# Interface replacements in a minibinder against a bacterial DUF1499 protein

A lone tryptophan projects from the hydrophobic N-terminal helix of the target, a bacterial DUF1499 domain-containing protein. Together with loops bearing nonpolar and charged side chains, it formed the site for a 65-residue minibinder with two helices. All structures, and all judgments of whether binding rose, fell or held, were computed rather than measured.

Target sequence: MRRTFTLILLLSFCWLTSISPAQASLFSFSGSRPTNLGLHNDRLTECPSTPNCVNSFSSDSTHAIAPLKSSNIEKAFADLKQVIESQPRTKIIESTENYLYAEFTSKLMGFVDDVEFYLDKTSKAIQVRSASRLGESDLGVNRQRIESIRTQLSENVT

Starting binder: KKYTEEDYTDILRLINFGLEEMIKADKLIIKIFRKKGYSEEEINKILEINHYQFFILLLLILKNQ

In silico complex, binder last:
């Protein structure tokens, strides 16, 4: 009984060890910042097999999402930074003339999604990747975020 | 306390994450205890206790958010 109970508590704590110490969140599921993000040969990193990722370079229906397009893509990329900074619980990690990486943290549980934007002058579009660190299902949050940003940018064009 | 649609989505993400992790833990428990010669009845009892503890931990996380 006591030995079996101790083993069960240890196995339950294995579940909890997937949770890294939260930053300012009360109790959070932030995970660890990926080390494989960024631009590689003018592309964003491929999505993993899990459905909690959207990528404008992907062609499959699970991960594919349209890039952000504008009649003035350079202005749209400049406006994008302000749109991202206006979002609650966002943190810019990297910002250059053609690349923007931000963390989005959920309000209650502190799930972190990693969001990248690449100003692709060849295609005259902003390529996007939005992916969750933990779990498999994001309930469409990453796609919904990109579509919300698309809408906010289109309101600024006219 | 009044929850927004975003808050309910976040709670559901936690529930899904917990279930996904519980499935992984179940597979590991089964593998280890079968190798040690435990019966299927003993293994099922261990799984039931672990599921109950996961459920309690989930409720505590939600309460203390």
């Amino acid at each position: 009984m006591r030995r079996t109970f101790t083993l069960i508590l240890l196995l339950s704590f294995c579940w909890l060890t997937s949770i890294s110490p939260a930053q300012a969140s009360l109790f959070s599921f932030s995970g660890s910042r990926p080390t494989n993000l960024g631009l590689h040969n003018d592309r964003l990193t491929e999505c993993p097999s899990t459905p909690n990722c959207v990528n404008s370079f992907s062609s499959d229906s699970t991960h594919a999402i349209a890039p952000l397009k504008s009649s003035n893509i350079e202005k749209a990329f400049a406006d994008l930074k302000q749109v991202i900074e206006s979002q609650p619980r966002t943190k810019i990690i990297e910002s250059t003339e053609n690349y923007l990486y931000a963390e989005f943290t959920s309000k209650l549980m502190g799930f972190v999604d990693d969001v990248e934007f690449y100003l692709d002058k060849t295609s005259k579009a902003i390529q996007v990747r939005s992916a969750s660190r933990l779990g498999e299902s994001d309930l469409g949050v990453n796609r919904q975020r990109i579509e919300s940003i698309r809408t906010q940018l289109s309101e600024n064009v006219t | 306390k009044k929850y927004t649609e975003e808050d309910y989505t976040d709670i559901l993400r936690l529930i899904n994450f917990g279930l996904e992790e519980m499935i992984k833990a179940d597979k590991l428990i089964i593998k280890i205890f079968r190798k040690k010669g435990y019966s299927e009845e003993e293994i099922n009892k261990i799984l039931e206790i672990n599921h109950y503890q996961f459920f309690i931990l989930l409720l505590l996380i939600l309460k203390n958010q």

Each mutant was built from and compared with the parent sequence, meaning the best design up to that point.

## 1. L14V/G18W/E20R

The L14V/G18W/E20R mutant was predicted to underperform the parent sequence in binding. On helix 1, Val14 retained leucine's contacts with target Phe29, Met109 and Phe111, while Trp18 reached target Leu26. Arg20 formed a salt bridge with target Glu136 but lost glutamate's hydrogen bonds to the Glu136 and Ser137 backbone. The binder shifted and its Phe17 left target Phe111, suggesting that the new contacts did not repay the disruption.

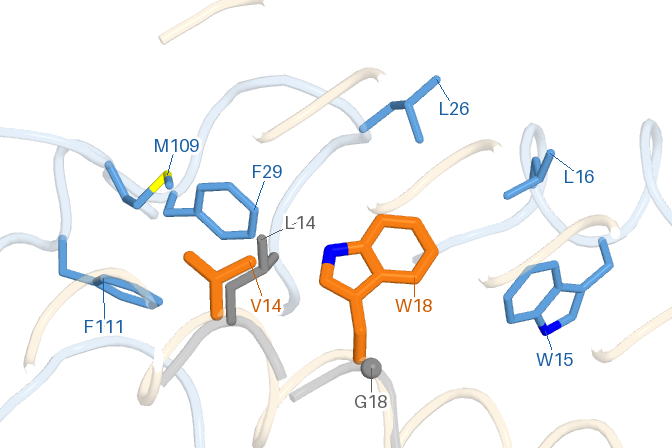
L14V and G18W near target Trp15, Leu26, Phe29, Met109 and Phe111, with old side chains gray, new ones orange and target residues blue. Here and below, any dashes link polar atoms that lie close in one sampled model; a bond that most other predictions lack is treated as absent in the text.

## 2. L14F/A25S

The binder bearing L14F/A25S was modelled to engage the target more tightly than the parent sequence did. Phe14 met the same target residues as leucine, Phe29, Met109 and Phe111, and its larger ring plausibly filled this partly aromatic patch better. Position 25, also on helix 1, made no lasting contact before or after, although its contribution was not isolated. Both replacements were carried forward.

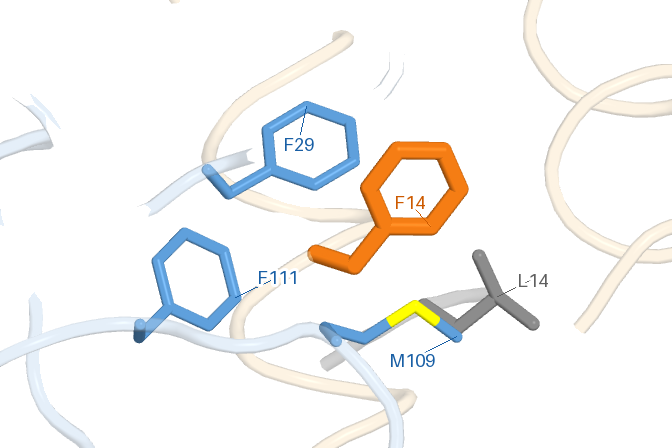
L14F with target Phe29, Met109 and Phe111.

## 3. I11V/R13I/F17W

The I11V/R13I/F17W mutant was predicted to lose a great deal of affinity. Ile13 preserved arginine's packing but could not reproduce its salt bridge to target Asp113 or hydrogen bond to Ser132. Where Phe17 had contacted target Phe29, Phe111, Leu134 and Gly135, Trp17 kept only Phe29. Val11 moved from target Leu108 to Met109 as the binder shifted. Lost polar pairing and an oversized ring may both have unsettled helix 1.

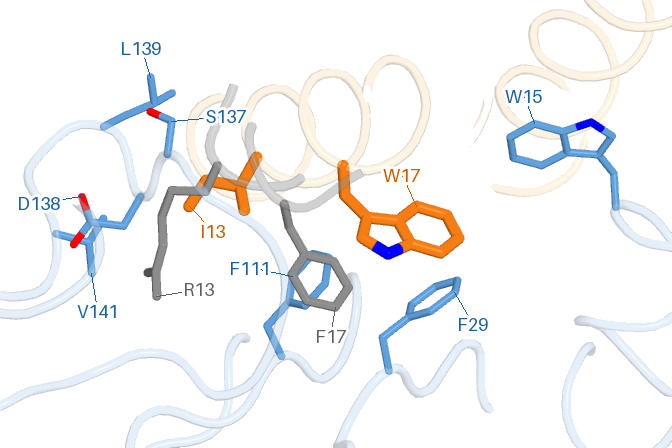
R13I and F17W near target Phe29, Phe111, Asp138 and Leu139.

## 4. Y3Q/E6W/E20Q

With Y3Q/E6W/E20Q, binding was expected to decrease sharply relative to the parent sequence. Gln3, in the N-terminal loop, gave up a faint contact with target Leu108, and Trp6, on helix 1, lost the salt bridge to target Arg89. Gln20 removed a negative charge near target Glu136 but lost the backbone hydrogen bonds there, perhaps because a carboxylate accepts them more strongly than an amide.

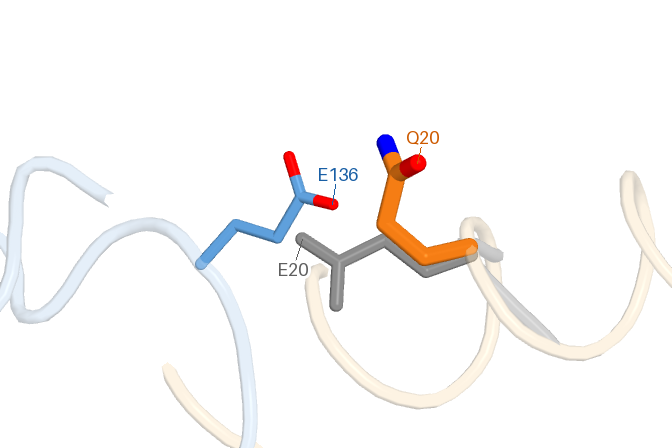
E20Q beside target Glu136, with the old binder superimposed on the new pose.

## 5. L12E/L57Q

Under L12E/L57Q, the computed affinity did not move appreciably. Glu12, on helix 1, lay against target Leu139 as leucine had. On helix 2, Gln57 brought a previously unengaged position against target Phe13 and formed hydrogen bonds with target Ser12 and Trp15. These bonds may only have offset the cost of removing polar groups from water. The parent sequence was retained.

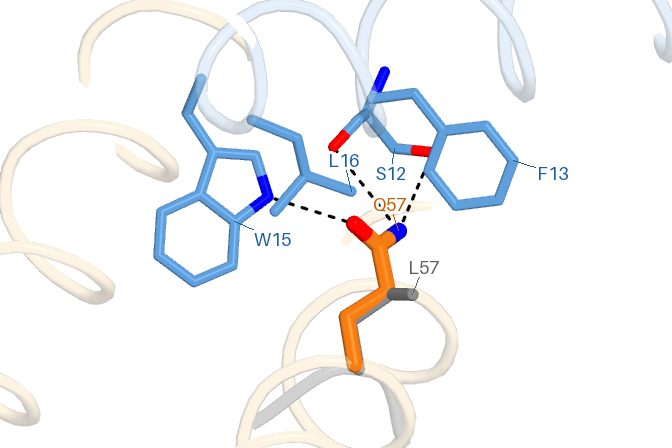
L57Q near target Ser12, Phe13, Trp15 and Leu16, with the old binder overlaid on the new pose.

## 6. E21Q/Q53F/L58M

In predicted binding, E21Q/Q53F/L58M outperformed the parent sequence. None of these positions had made persistent contact in the parent. Now Gln21 on helix 1 and Met58 on helix 2 met target Trp15, while Phe53 rested against target Leu9 and Ser12. Binder Asn50 also reached target Ile8. Broader coverage of the hydrophobic target helix probably explained the gain, though no single replacement could be credited. This mutant became the parent sequence.

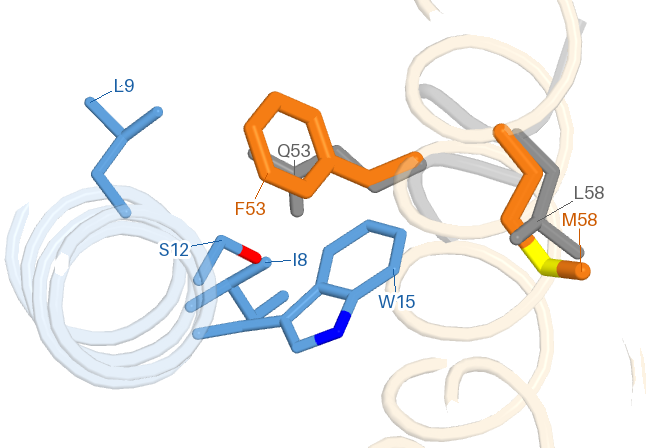
Q53F and L58M near target Ile8, Leu9, Ser12 and Trp15, with the old binder superimposed on the new pose.

## 7. F14T/E20V/I29V

The binder bearing F14T/E20V/I29V was predicted to engage the target far less tightly than the parent sequence did. The small Thr14 lost phenylalanine's contacts with target Trp15 and Phe111, and the nonpolar Val20 lost the bonds to the target backbone. Further along helix 1, Val29 only grazed target Leu11, against which isoleucine had rested. The binder shifted and shed helix 2 contacts too, consistent with an underfilled interface.

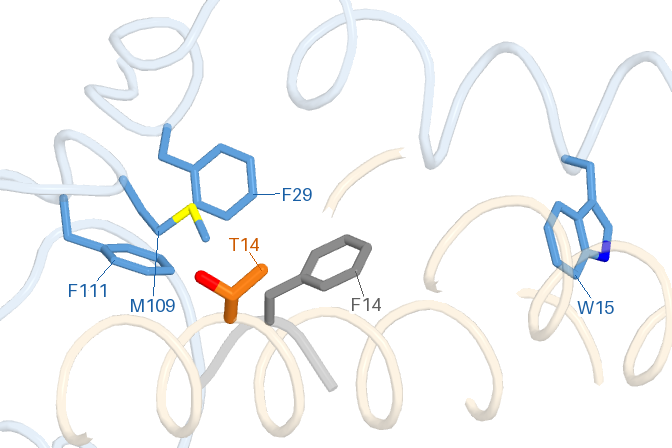
F14T with target Trp15, Phe29, Met109 and Phe111.

## 8. R13M/F54L

The R13M/F54L mutant was computed to lose affinity. Met13 stayed against target Phe111 and Leu139 but lacked arginine's links to Asp113 and Ser132, again suggesting that packing alone was insufficient there. On helix 2, Leu54 kept phenylalanine's contact with target Trp15, while binder Asn50 and Phe53 parted from target Ile8 and Leu9, respectively.

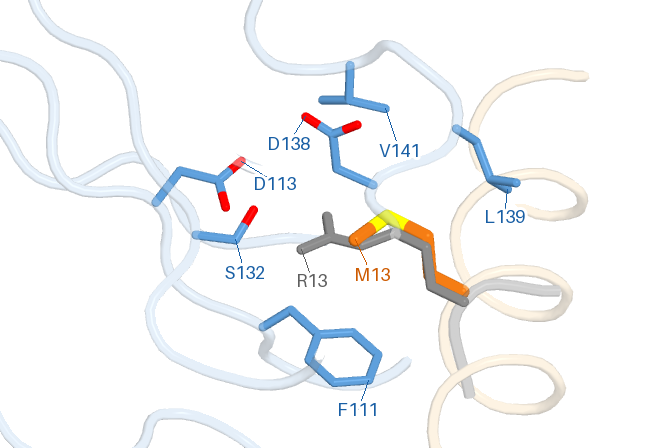
R13M near target Phe111, Asp113, Ser132 and Leu139.

## 9. F33M/I61F/L62V

With F33M/I61F/L62V, binding was expected to fall below that of the parent sequence. Near the end of helix 2, Phe61 kept target Phe29 but traded Trp15 and Phe27 for Met109, which position 62 still only brushed. Met33, on helix 1, held target Leu7 and lost Thr4. Binder Gln21 also left target Trp15, so poorer coverage of the target helix was a plausible cause.

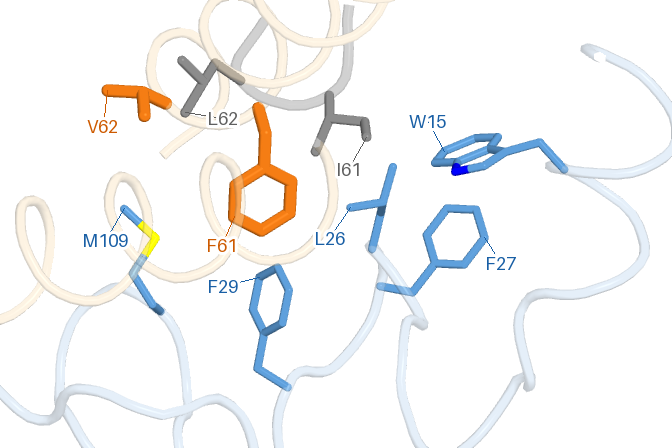
I61F and L62V near target Trp15, Phe27, Phe29 and Met109.

## 10. D10Y/I49P/L57M

Under D10Y/I49P/L57M, the predicted affinity moved downward. Asp10, on helix 1, had hydrogen-bonded to target Ser106 and the backbone of Lys107, Leu108 and Met109. Tyr10 lay against target Ser106 and Val141 without those bonds. Pro49 lost isoleucine's contact with target Ile8 and may have strained helix 2, since proline lacks a backbone amide hydrogen. Met57 kept target Trp15 but lost Leu16.

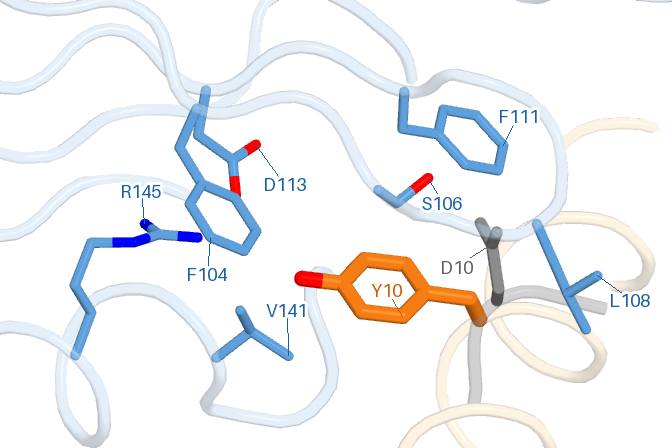
D10Y near target Ser106, Leu108, Phe111 and Val141.

## 11. F14H/E20K

Modelled binding of F14H/E20K underperformed that of the parent sequence by a wide margin. The binder could not be placed reliably, so no new contacts were available to explain the result. In the parent, Phe14 had occupied a hydrophobic patch likely to disfavor the more polar histidine, and Glu20 had accepted hydrogen bonds that a lysine side chain cannot.

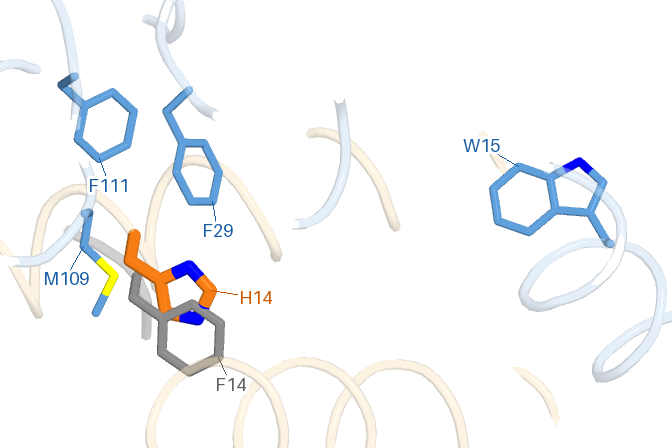
F14H with target Trp15, Phe29, Met109 and Phe111.

## 12. F17V/F54Y

The binder bearing F17V/F54Y was predicted to hold the target less tightly than the parent sequence did. Phe17 had spanned target Trp15, Ser18, Phe29, Phe111, Leu134 and Gly135, whereas Val17 reached only Phe111. Tyr54 remained against target Trp15. The binder shifted and its Glu20 lost the bond to target Ser137, suggesting that valine was too small to support the middle of the interface.

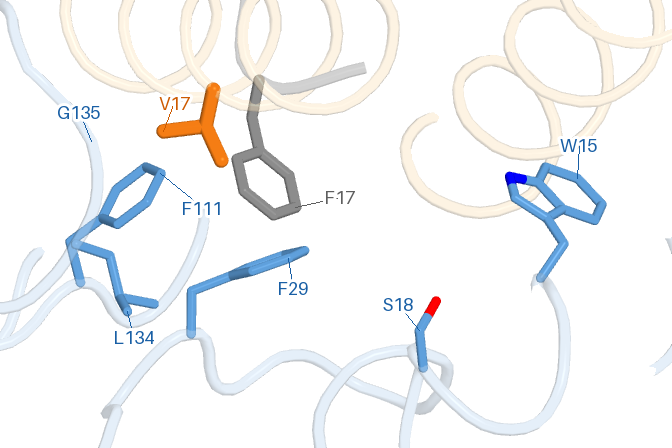
F17V near target Trp15, Ser18, Phe29, Phe111, Leu134 and Gly135.

## 13. R13Y/Q21F/I29V

The R13Y/Q21F/I29V mutant was expected to lose affinity. Tyr13 hydrogen-bonded to target Ser132 and the Leu134 backbone but gave up the Asp113 salt bridge and the Leu139 contact. Phe21 added target Leu11 and Cys14 to glutamine's contact with Trp15, while the shorter Val29 nearly lost target Leu11. The added nonpolar contact apparently did not compensate for these losses.

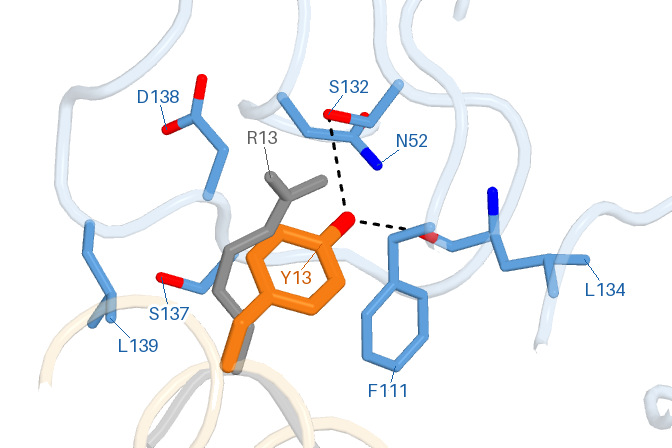
R13Y near target Phe111, Ser132, Leu134 and Asp138.

## 14. T9I/F54H/Q65V

With T9I/F54H/Q65V, binding was expected to increase relative to the parent sequence. Ile9, on helix 1, kept threonine's contact with target Leu139, and His54 stayed against target Trp15. At the C-terminus, Val65 lost glutamine's hydrogen bond to the target Phe27 backbone but contacted Leu108 as well as Met109. Nonpolar side chains may have suited these target leucines better, although the individual effects were not separated. All three replacements entered the parent sequence.

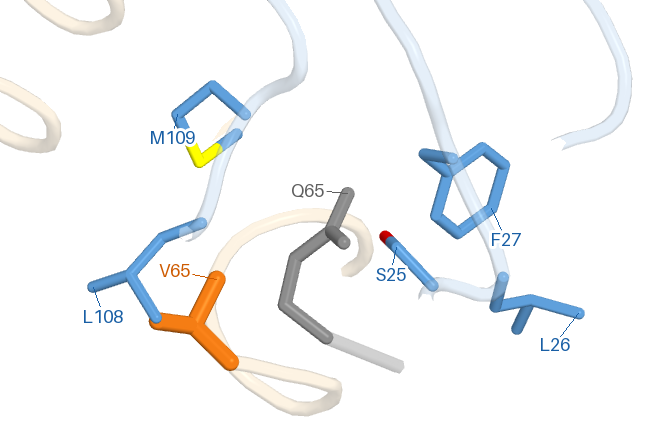
Q65V near target Phe27, Leu108 and Met109.

## 15. R13Y/N50D/F53Q

Under R13Y/N50D/F53Q, the computed affinity declined. Tyr13 removed a positive charge near target Arg145, but again sacrificed the Asp113 salt bridge. On helix 2, Asp50 replaced an asparagine that had only skimmed target Ile8, and Gln53 lost phenylalanine's contact with that residue. Both hydrogen-bonded to target Ser12, which seemingly did not make up for the lost charge pair and packing.

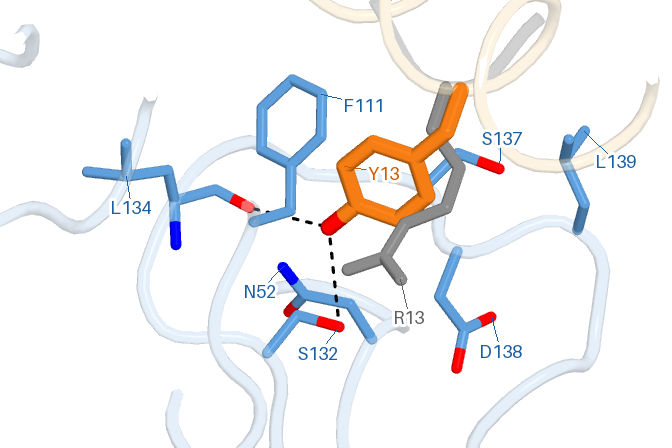
R13Y with target Phe111, Ser132, Leu134, Asp138 and Leu139.

## 16. D10W/N50E

Predicted binding of D10W/N50E fell far short of that of the parent sequence. Trp10 lay against target Ser106 and Phe111 with none of aspartate's hydrogen bonds, and its bulk may explain why binder Arg13 left Phe111. Glu50 made fuller contact than asparagine, meeting target Ile8 and Ser12, while binder Phe53 lost Ser12. As with tyrosine, a large ring seemed a poor substitute for Asp10.

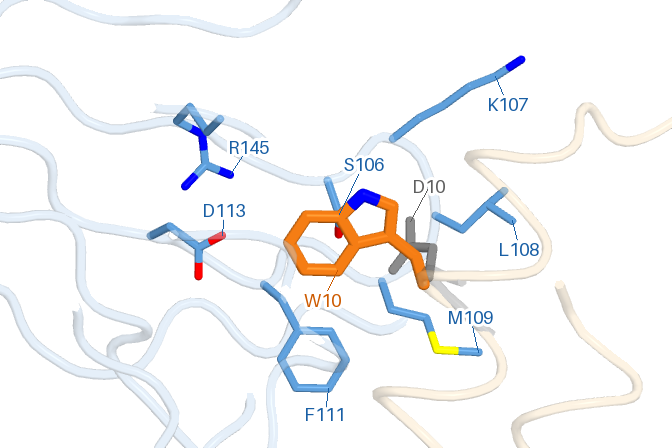
D10W near target Ser106, Lys107, Leu108, Met109 and Phe111.

## Final design and target preferences

The best design was mutant 14, which carried T9I/L14F/E21Q/A25S/Q53F/F54H/L58M/Q65V relative to the start. It was predicted to bind far better than the starting binder, and its interface was modelled with confidence.

Final binder: KKYTEEDYIDILRFINFGLEQMIKSDKLIIKIFRKKGYSEEEINKILEINHYFHFILMLLILKNV

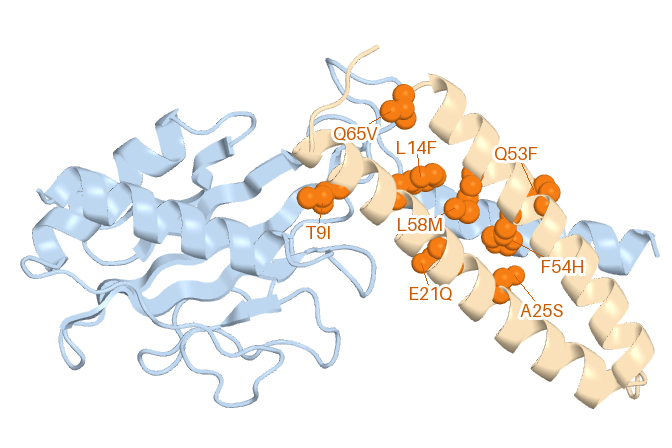
The final complex, with the target pale blue, the binder pale orange and side chains that differ from the start as orange spheres.

Because every mutant combined replacements, preferences at single positions remained inferences. The predictions favored a binder helix 1 with phenylalanine at positions 14 and 17, facing target Trp15, Phe29 and Phe111, and specific polar partners around them. Binder Asp10 bonded to the target segment from Ser106 to Met109, Arg13 paired with target Asp113 and Ser132, and Glu20 bonded to the backbone of target Glu136 and Ser137 despite the nearby like charge. Binder Glu6 added a salt bridge to target Arg89.

Elsewhere, the predictions favored covering the target's hydrophobic helix with binder Gln21, Ile29, Phe53, Met58 and Ile61, and meeting its loop leucines with the branched, nonpolar Ile9 and Val65. Binder positions 12, 54 and 57 accommodated more polar side chains.

The predictions disfavored mutants that removed the charged side chains at binder positions 10, 13 or 20, even when a new salt bridge or hydrogen bond appeared. They also argued against small or polar residues at 14, valine or tryptophan at 17, a bulky ring at 61 and proline within helix 2.